Q: How does a nanobody grip a largely helical surface where greasy side chains lie among charged ones? It has to cover the former without stranding the latter away from water. The target is a HigA family addiction module antidote protein.

Target sequence: MRKLKPVTPGELLREEFLIPMGLTQYGLAKEIGVPAQRIGDIVGGKRAITADTDLRLCRFFGLSNGYWLRAQAAYDTEVAEEALAKTLAKIRPWAGVPTHAGSRA

Starting nanobody: EVQLVESGGGLVQPGGSLRLSCAASGFSILYSSGIGWVRRAPGKGEELVAYIKPLALVTDYADSVKGRFTISADISKNTAYLQMNSLRVEDTAVYYCAKGLYWRPNFYSHWGQGTLVTVSS

A: These structures and binding outcomes are predictions, with no measured affinities behind them. Numbering is sequential along each chain, not an antibody scheme. Initially, the binder's CDR1 loop meets target V7, L12, E16, A71 and A74, CDR2 lies around target Y67 and R70, and CDR3 reaches target E16, F17, P20, M21, F61 and L63.

Q: With that as the current lead, what does Y102L/W103A do to the binder?

A: It gives a poorer predicted binder. In CDR3, Y102 lies against target F17, F61 and L63 and hydrogen-bonds to the F61 backbone, while W103 covers target P20 and M21 and bonds to the P20 backbone. The mutant has no reliable placement. Removing both aromatics together may sacrifice too much packing.

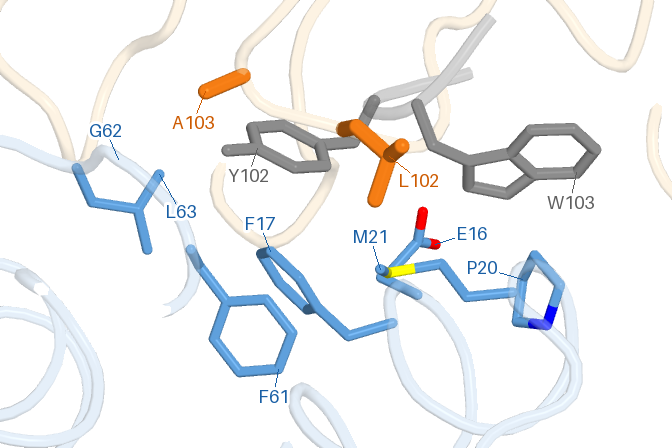
Y102L/W103A near target F17, P20, M21 and F61, with old side chains gray, new ones orange and target residues blue. The close-ups each come from a single predicted structure, whose polar contacts are dashed; the text counts only contacts that most of the models share.

Q: What about L55R/K99H?

A: The modelled interaction gets much weaker. L55 in CDR2 nestles against target Y67, R70 and A71, and K99 in CDR3 forms a salt bridge with target E16. The new pose is uncertain, but arginine would bring positive charge near target R70, and mostly neutral histidine would replace lysine poorly.

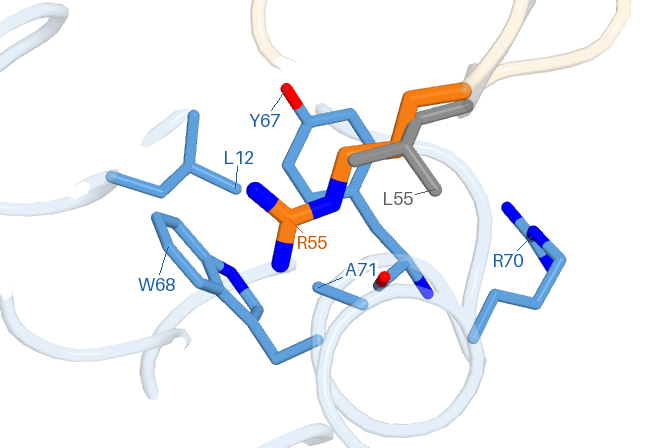
L55R laid onto the earlier pose, beside target Y67, R70 and A71.

Q: And F27M/L57F?

A: Predicted binding is about the same. Position 27 in CDR1 only grazes target L4 either way, and phenylalanine at 57 in CDR2 rests on target R70 as leucine does. Neither mutation is kept.

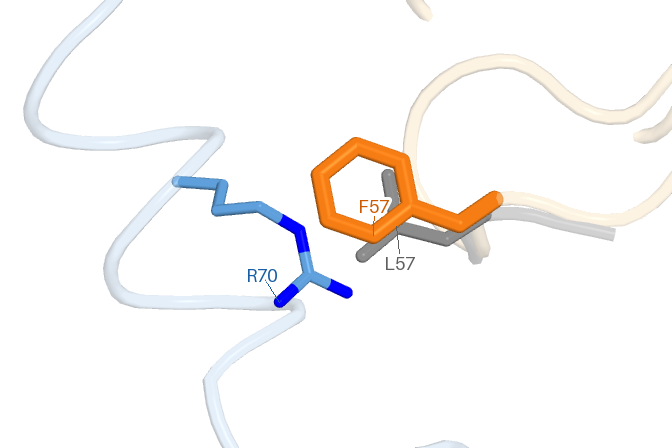
L57F beside target R70.

Q: How does S28I/L55M fare?

A: This design is a poorer predicted binder, with no dependable pose. S28 in CDR1 merely brushes target L4, whereas L55 adds a backbone hydrogen bond with target R70 to its packing. Flexible methionine may fit less snugly than branched leucine, though either mutation could be responsible.

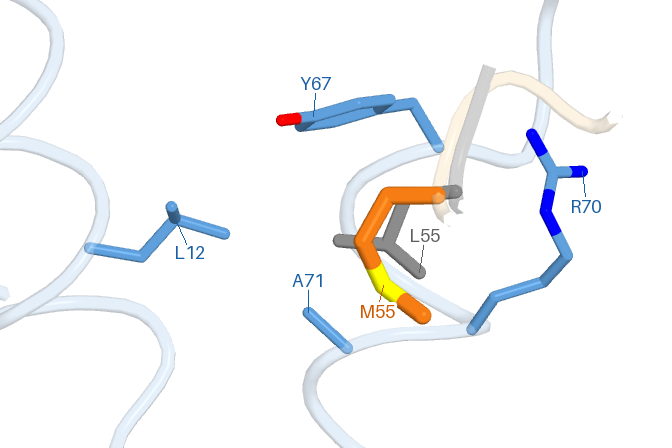
L55M among target L12, Y67, R70 and A71.

Q: What happens with W103A/N106D?

A: The modelled interaction holds roughly steady. Alanine gives up the packing and hydrogen bond at target P20 but still touches target M21. Position 106 in CDR3 has no lasting contact before or after. So the tryptophan seems dispensable here, with Y102 in place.

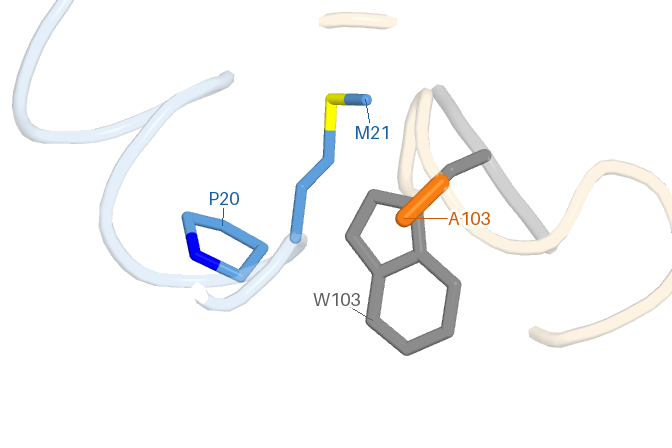
W103A beside target P20 and M21.

Q: And Y102F/W103F?

A: There is little change in predicted binding. F102 keeps target F17 and F103 keeps target M21, but their other contacts go. Phenylalanine's side chain cannot donate the hydrogen bonds to the target backbone, which suggests those bonds add little.

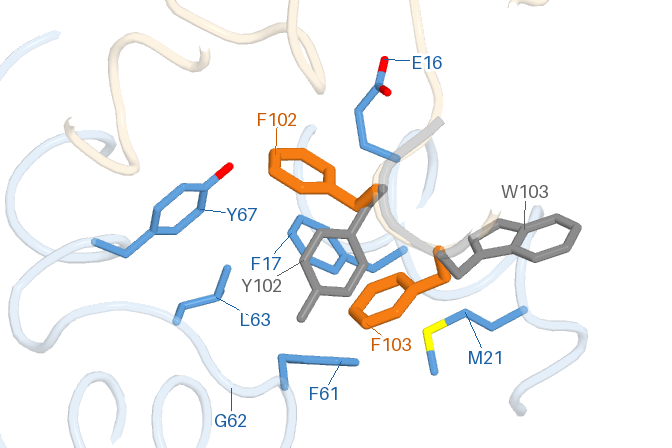
Y102F/W103F near target F17, M21, F61 and L63.

Q: What does L57I/Y102D give?

A: A poorer predicted binder, whose position is unclear. L57 originally leans on target R70, and Y102 on a nonpolar patch. Aspartate would put negative charge by that patch and near target E16, a plausible penalty, although this pair alone cannot establish it.

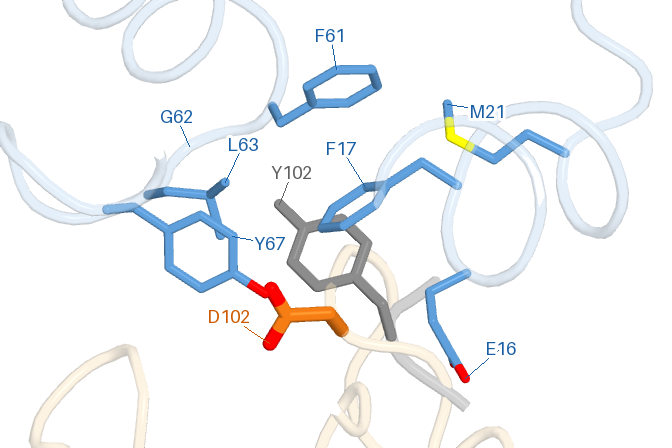
Y102D near target E16, F17, F61 and L63.

Q: How about S33R/Y102F?

A: The modelled interaction weakens, and no trustworthy pose emerges. S33 in CDR1 hydrogen-bonds to target E16 through both backbone and side chain. Since Y102F is tolerated in another pairing, suspicion falls on arginine, perhaps too bulky here despite its complementary charge.

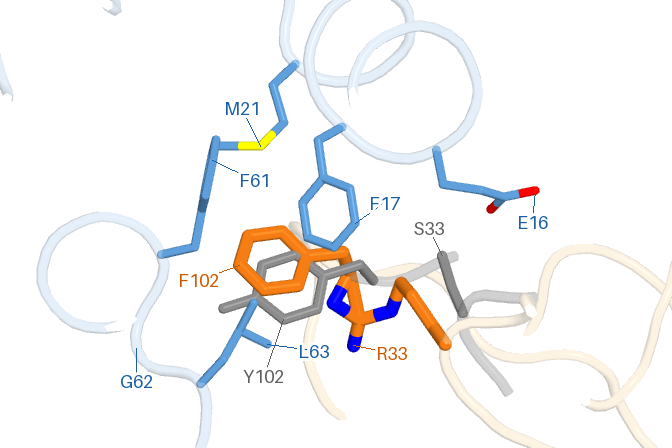
S33R/Y102F with target E16, F17 and F61.

Q: And F27I/Y31I?

A: It is a comparable predicted binder. Position 27 still skims target L4. In CDR1, Y31 spreads over target V7, L12, A71 and A74, whereas isoleucine reaches only V7. The contacts do not explain why that loss costs so little.

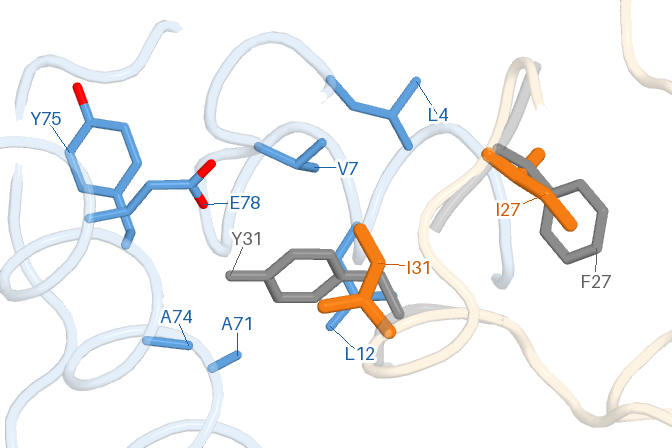
F27I/Y31I near target L4, V7, L12 and A74.

Q: What comes of L57Y/K99N?

A: Predicted binding gets weaker. The original residues meet target R70 and E16 respectively, and their replacements cannot be placed with confidence. Neutral asparagine cannot form lysine's salt bridge, the likelier cause given that position 57 accepts a phenylalanine ring.

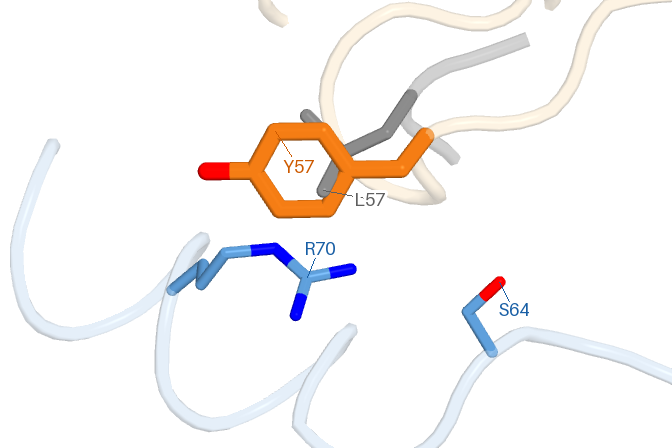
L57Y beside target S64 and R70.

Q: And K99D/Y102G?

A: That makes a far poorer predicted binder, without a settled pose. Aspartate would confront target E16 with a like charge, while glycine removes the ring lying on target F17, F61 and L63. Both could contribute.

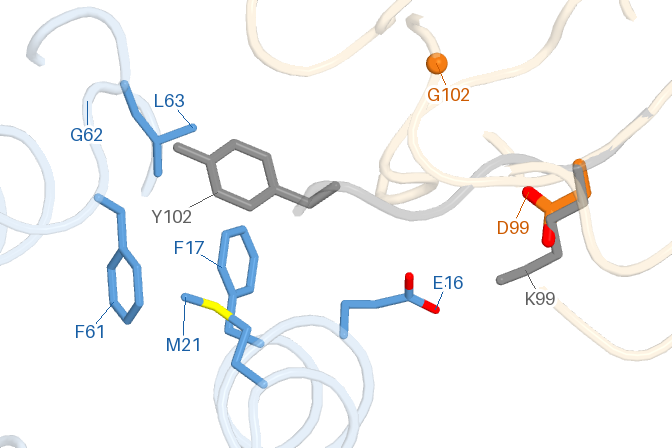
K99D/Y102G laid onto the earlier pose, near target E16, F17 and F61.

Q: What is the effect of S28V/A56W?

A: The modelled interaction gets weaker. S28 is peripheral, but A56 in CDR2 sits against target Y67, its backbone hydrogen-bonded to target S64. Tryptophan may be too large for so close an approach, though the new geometry is uncertain and the mutations are not separated.

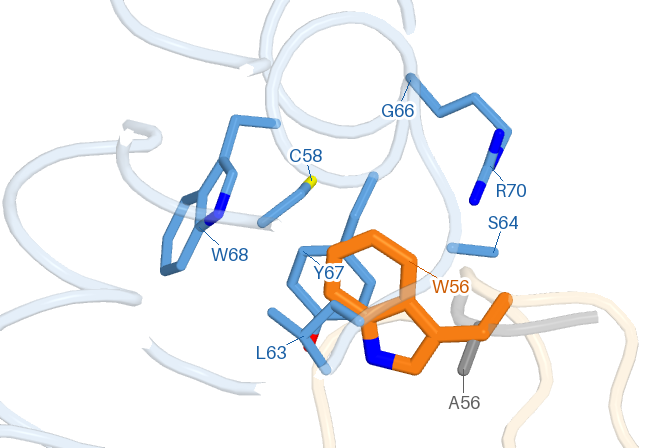
A56W laid onto the earlier pose, among target L63, S64, Y67 and R70.

Q: How does Y31D/K99R compare?

A: It is a poorer predicted binder, and its contacts are unresolved. Aspartate would place a charge on the nonpolar surface around target V7 that Y31 covers. Arginine stays positive but might meet target E16 in a less suitable geometry than lysine. Neither can be singled out.

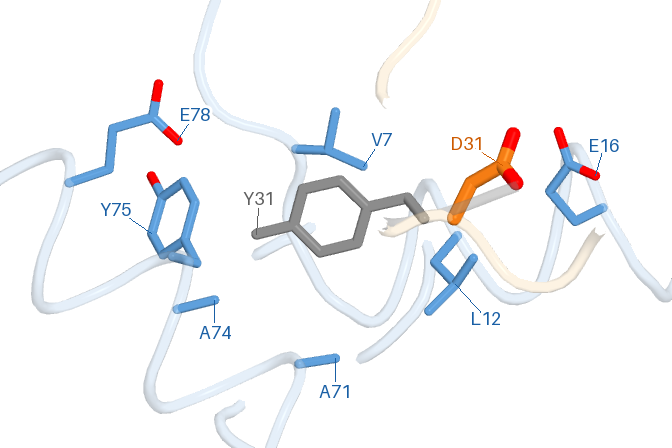
Y31D laid onto the earlier pose, near target V7, L12, A74 and E78.

Q: What about V58T/Y102F?

A: Predicted binding hardly moves. Position 58 in CDR2 has no persistent target contact in either form. F102 lies on target F17 and L63 but loses F61, and binder Y31 slips off target L12. The hydroxyl at 102 again looks optional.

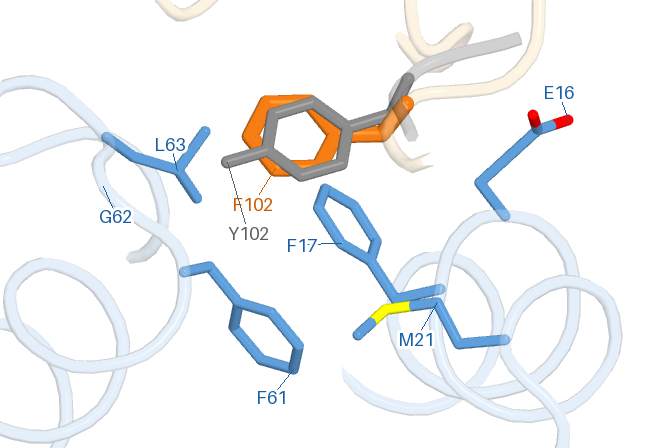
Y102F beside target F17, F61 and L63.

Q: And L57I/W103F?

A: The modelled interaction is essentially unchanged, so the starting design remains the current lead. I57 still meets target R70, and F103 covers target P20 and M21 without the hydrogen bond. Tolerance of isoleucine here points toward aspartate as the trouble in L57I/Y102D.

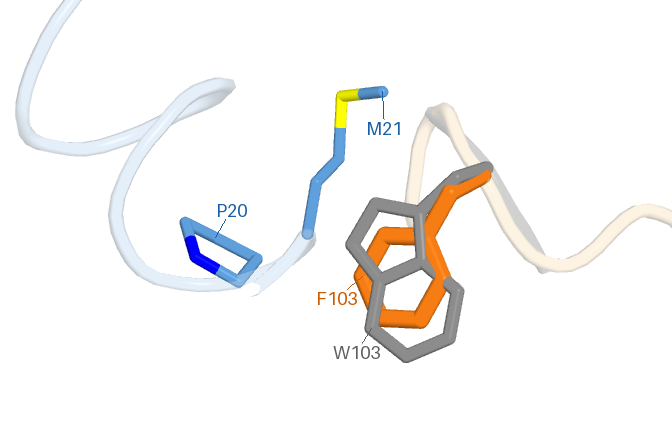
W103F beside target P20 and M21.

Q: What does K53N/W103F do?

A: It yields a better predicted binder, which becomes the current lead with both mutations. K53 in CDR2 has no stable contact, while N53 lightly brushes target Y67. F103 again covers target P20 and M21. Because W103F brings no gain in other pairings, K53N is the likelier contributor, though so faint a contact hardly explains it.

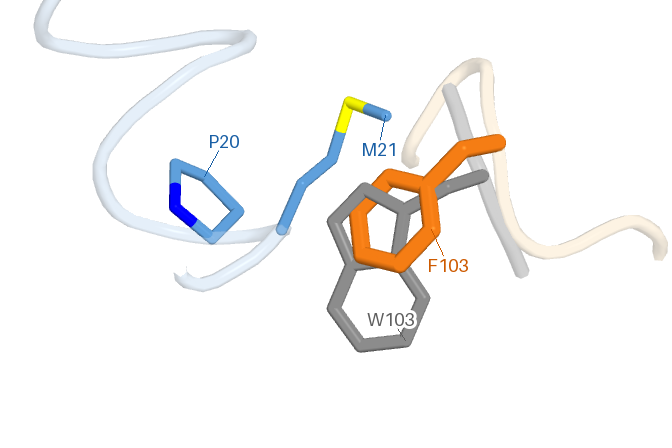
W103F with target P20 and M21.

Q: From there, how does Y31I/K99G fare?

A: The modelled interaction gets far weaker. In the current lead, Y31 touches target V7 and A74 and bonds to the target Y75 backbone, whereas I31 touches V7 and A71. Glycine loses the salt bridge to target E16. The binder also shifts, with S33 losing its bonds to E16 and F103 leaving target M21. Given the earlier tolerance of Y31I, K99 probably anchors the pose.

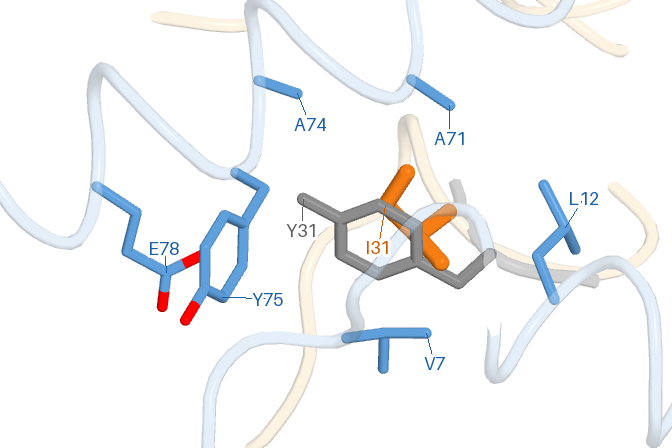
Y31I near target V7, A71, A74 and Y75.

Q: And G26F/Y102V?

A: Predicted binding stays about level, and neither mutation is carried forward. Position 26 in CDR1 only grazes target L4 either way. Y102 in the current lead rests just on target F17, and valine preserves that contact, so a ring seems unnecessary in this setting.

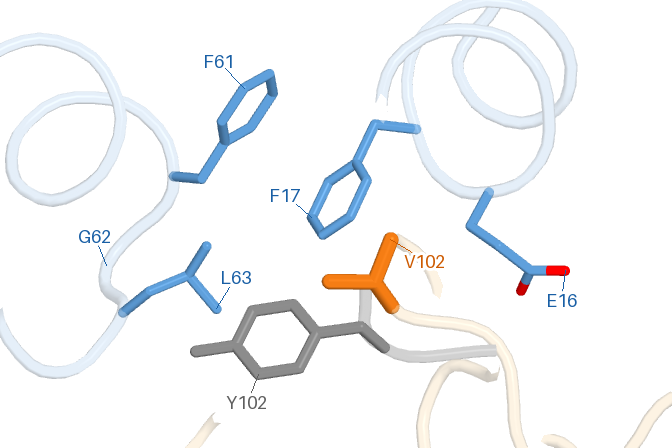
Y102V near target F17, F61 and L63.

Q: What about F103G/N106D?

A: The modelled interaction gets stronger, making this the current lead. Glycine gives up the packing on target P20 and M21 and only skirts target F17, L63 and Y67, while position 106 still lacks a steady partner. Binder Y31 gains contact with target P6 and Y75 and a hydrogen bond to the A74 backbone, though binder S33 loses its backbone bond to target E16. Glycine may let CDR3 settle differently, but its effect is not isolated from N106D.

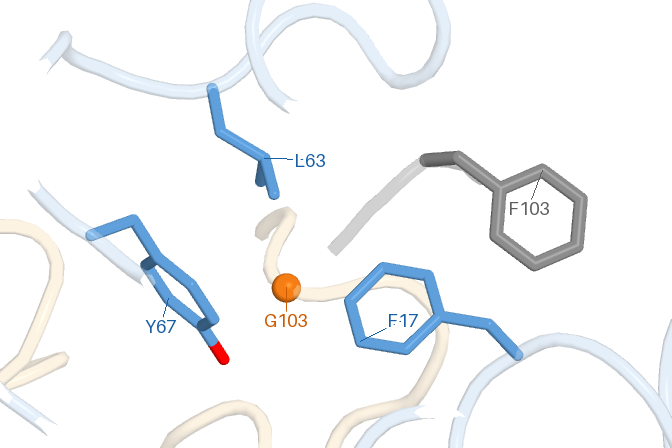
F103G with the old binder laid onto the new pose, near target F17, L63 and Y67.

Q: Which design is best overall?

A: The one carrying K53N/W103G/N106D relative to the start. It is a far better predicted binder than the starting design, with moderate confidence in its interface.

Final sequence: EVQLVESGGGLVQPGGSLRLSCAASGFSILYSSGIGWVRRAPGKGEELVAYINPLALVTDYADSVKGRFTISADISKNTAYLQMNSLRVEDTAVYYCAKGLYGRPDFYSHWGQGTLVTVSS

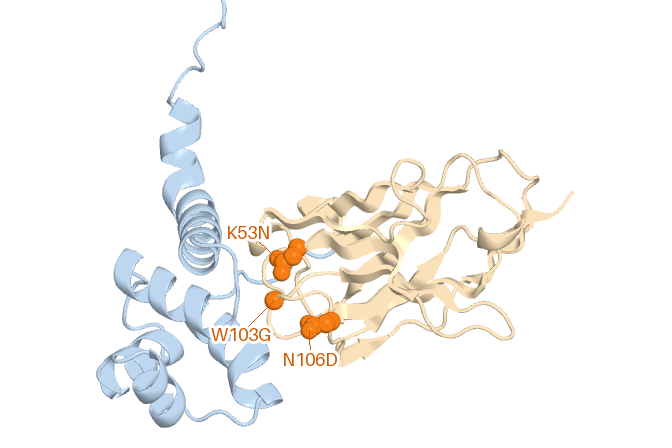
The whole final complex, with the target pale blue, the binder pale orange and side chains differing from the start as orange spheres.

Q: So what does this target want from a binder?

A: The predictions favor lysine at binder 99 and a small hydrogen-bonding serine at 33, both serving target E16. In CDR2 they favor leucine at 55 and compact alanine at 56 against the target helix bearing Y67 and R70, while 57 accepts leucine, isoleucine or phenylalanine. Binder Y31 finally covers target P6, V7, A74 and Y75, bonding to E78 and the A74 and Y75 backbones, although isoleucine is tolerated in the starting design.

In CDR3, they favor nonpolar cover for target F17, P20 and M21. Binder Y102 supplies it in the final design, helped by L101 at P20, so 103 needs no bulk. The best combination has G103 with N53 and D106. The changes to avoid, all judged from paired mutations, are replacing K99 or L55, crowding 33 or 56, and putting negative charge at 31 or 102.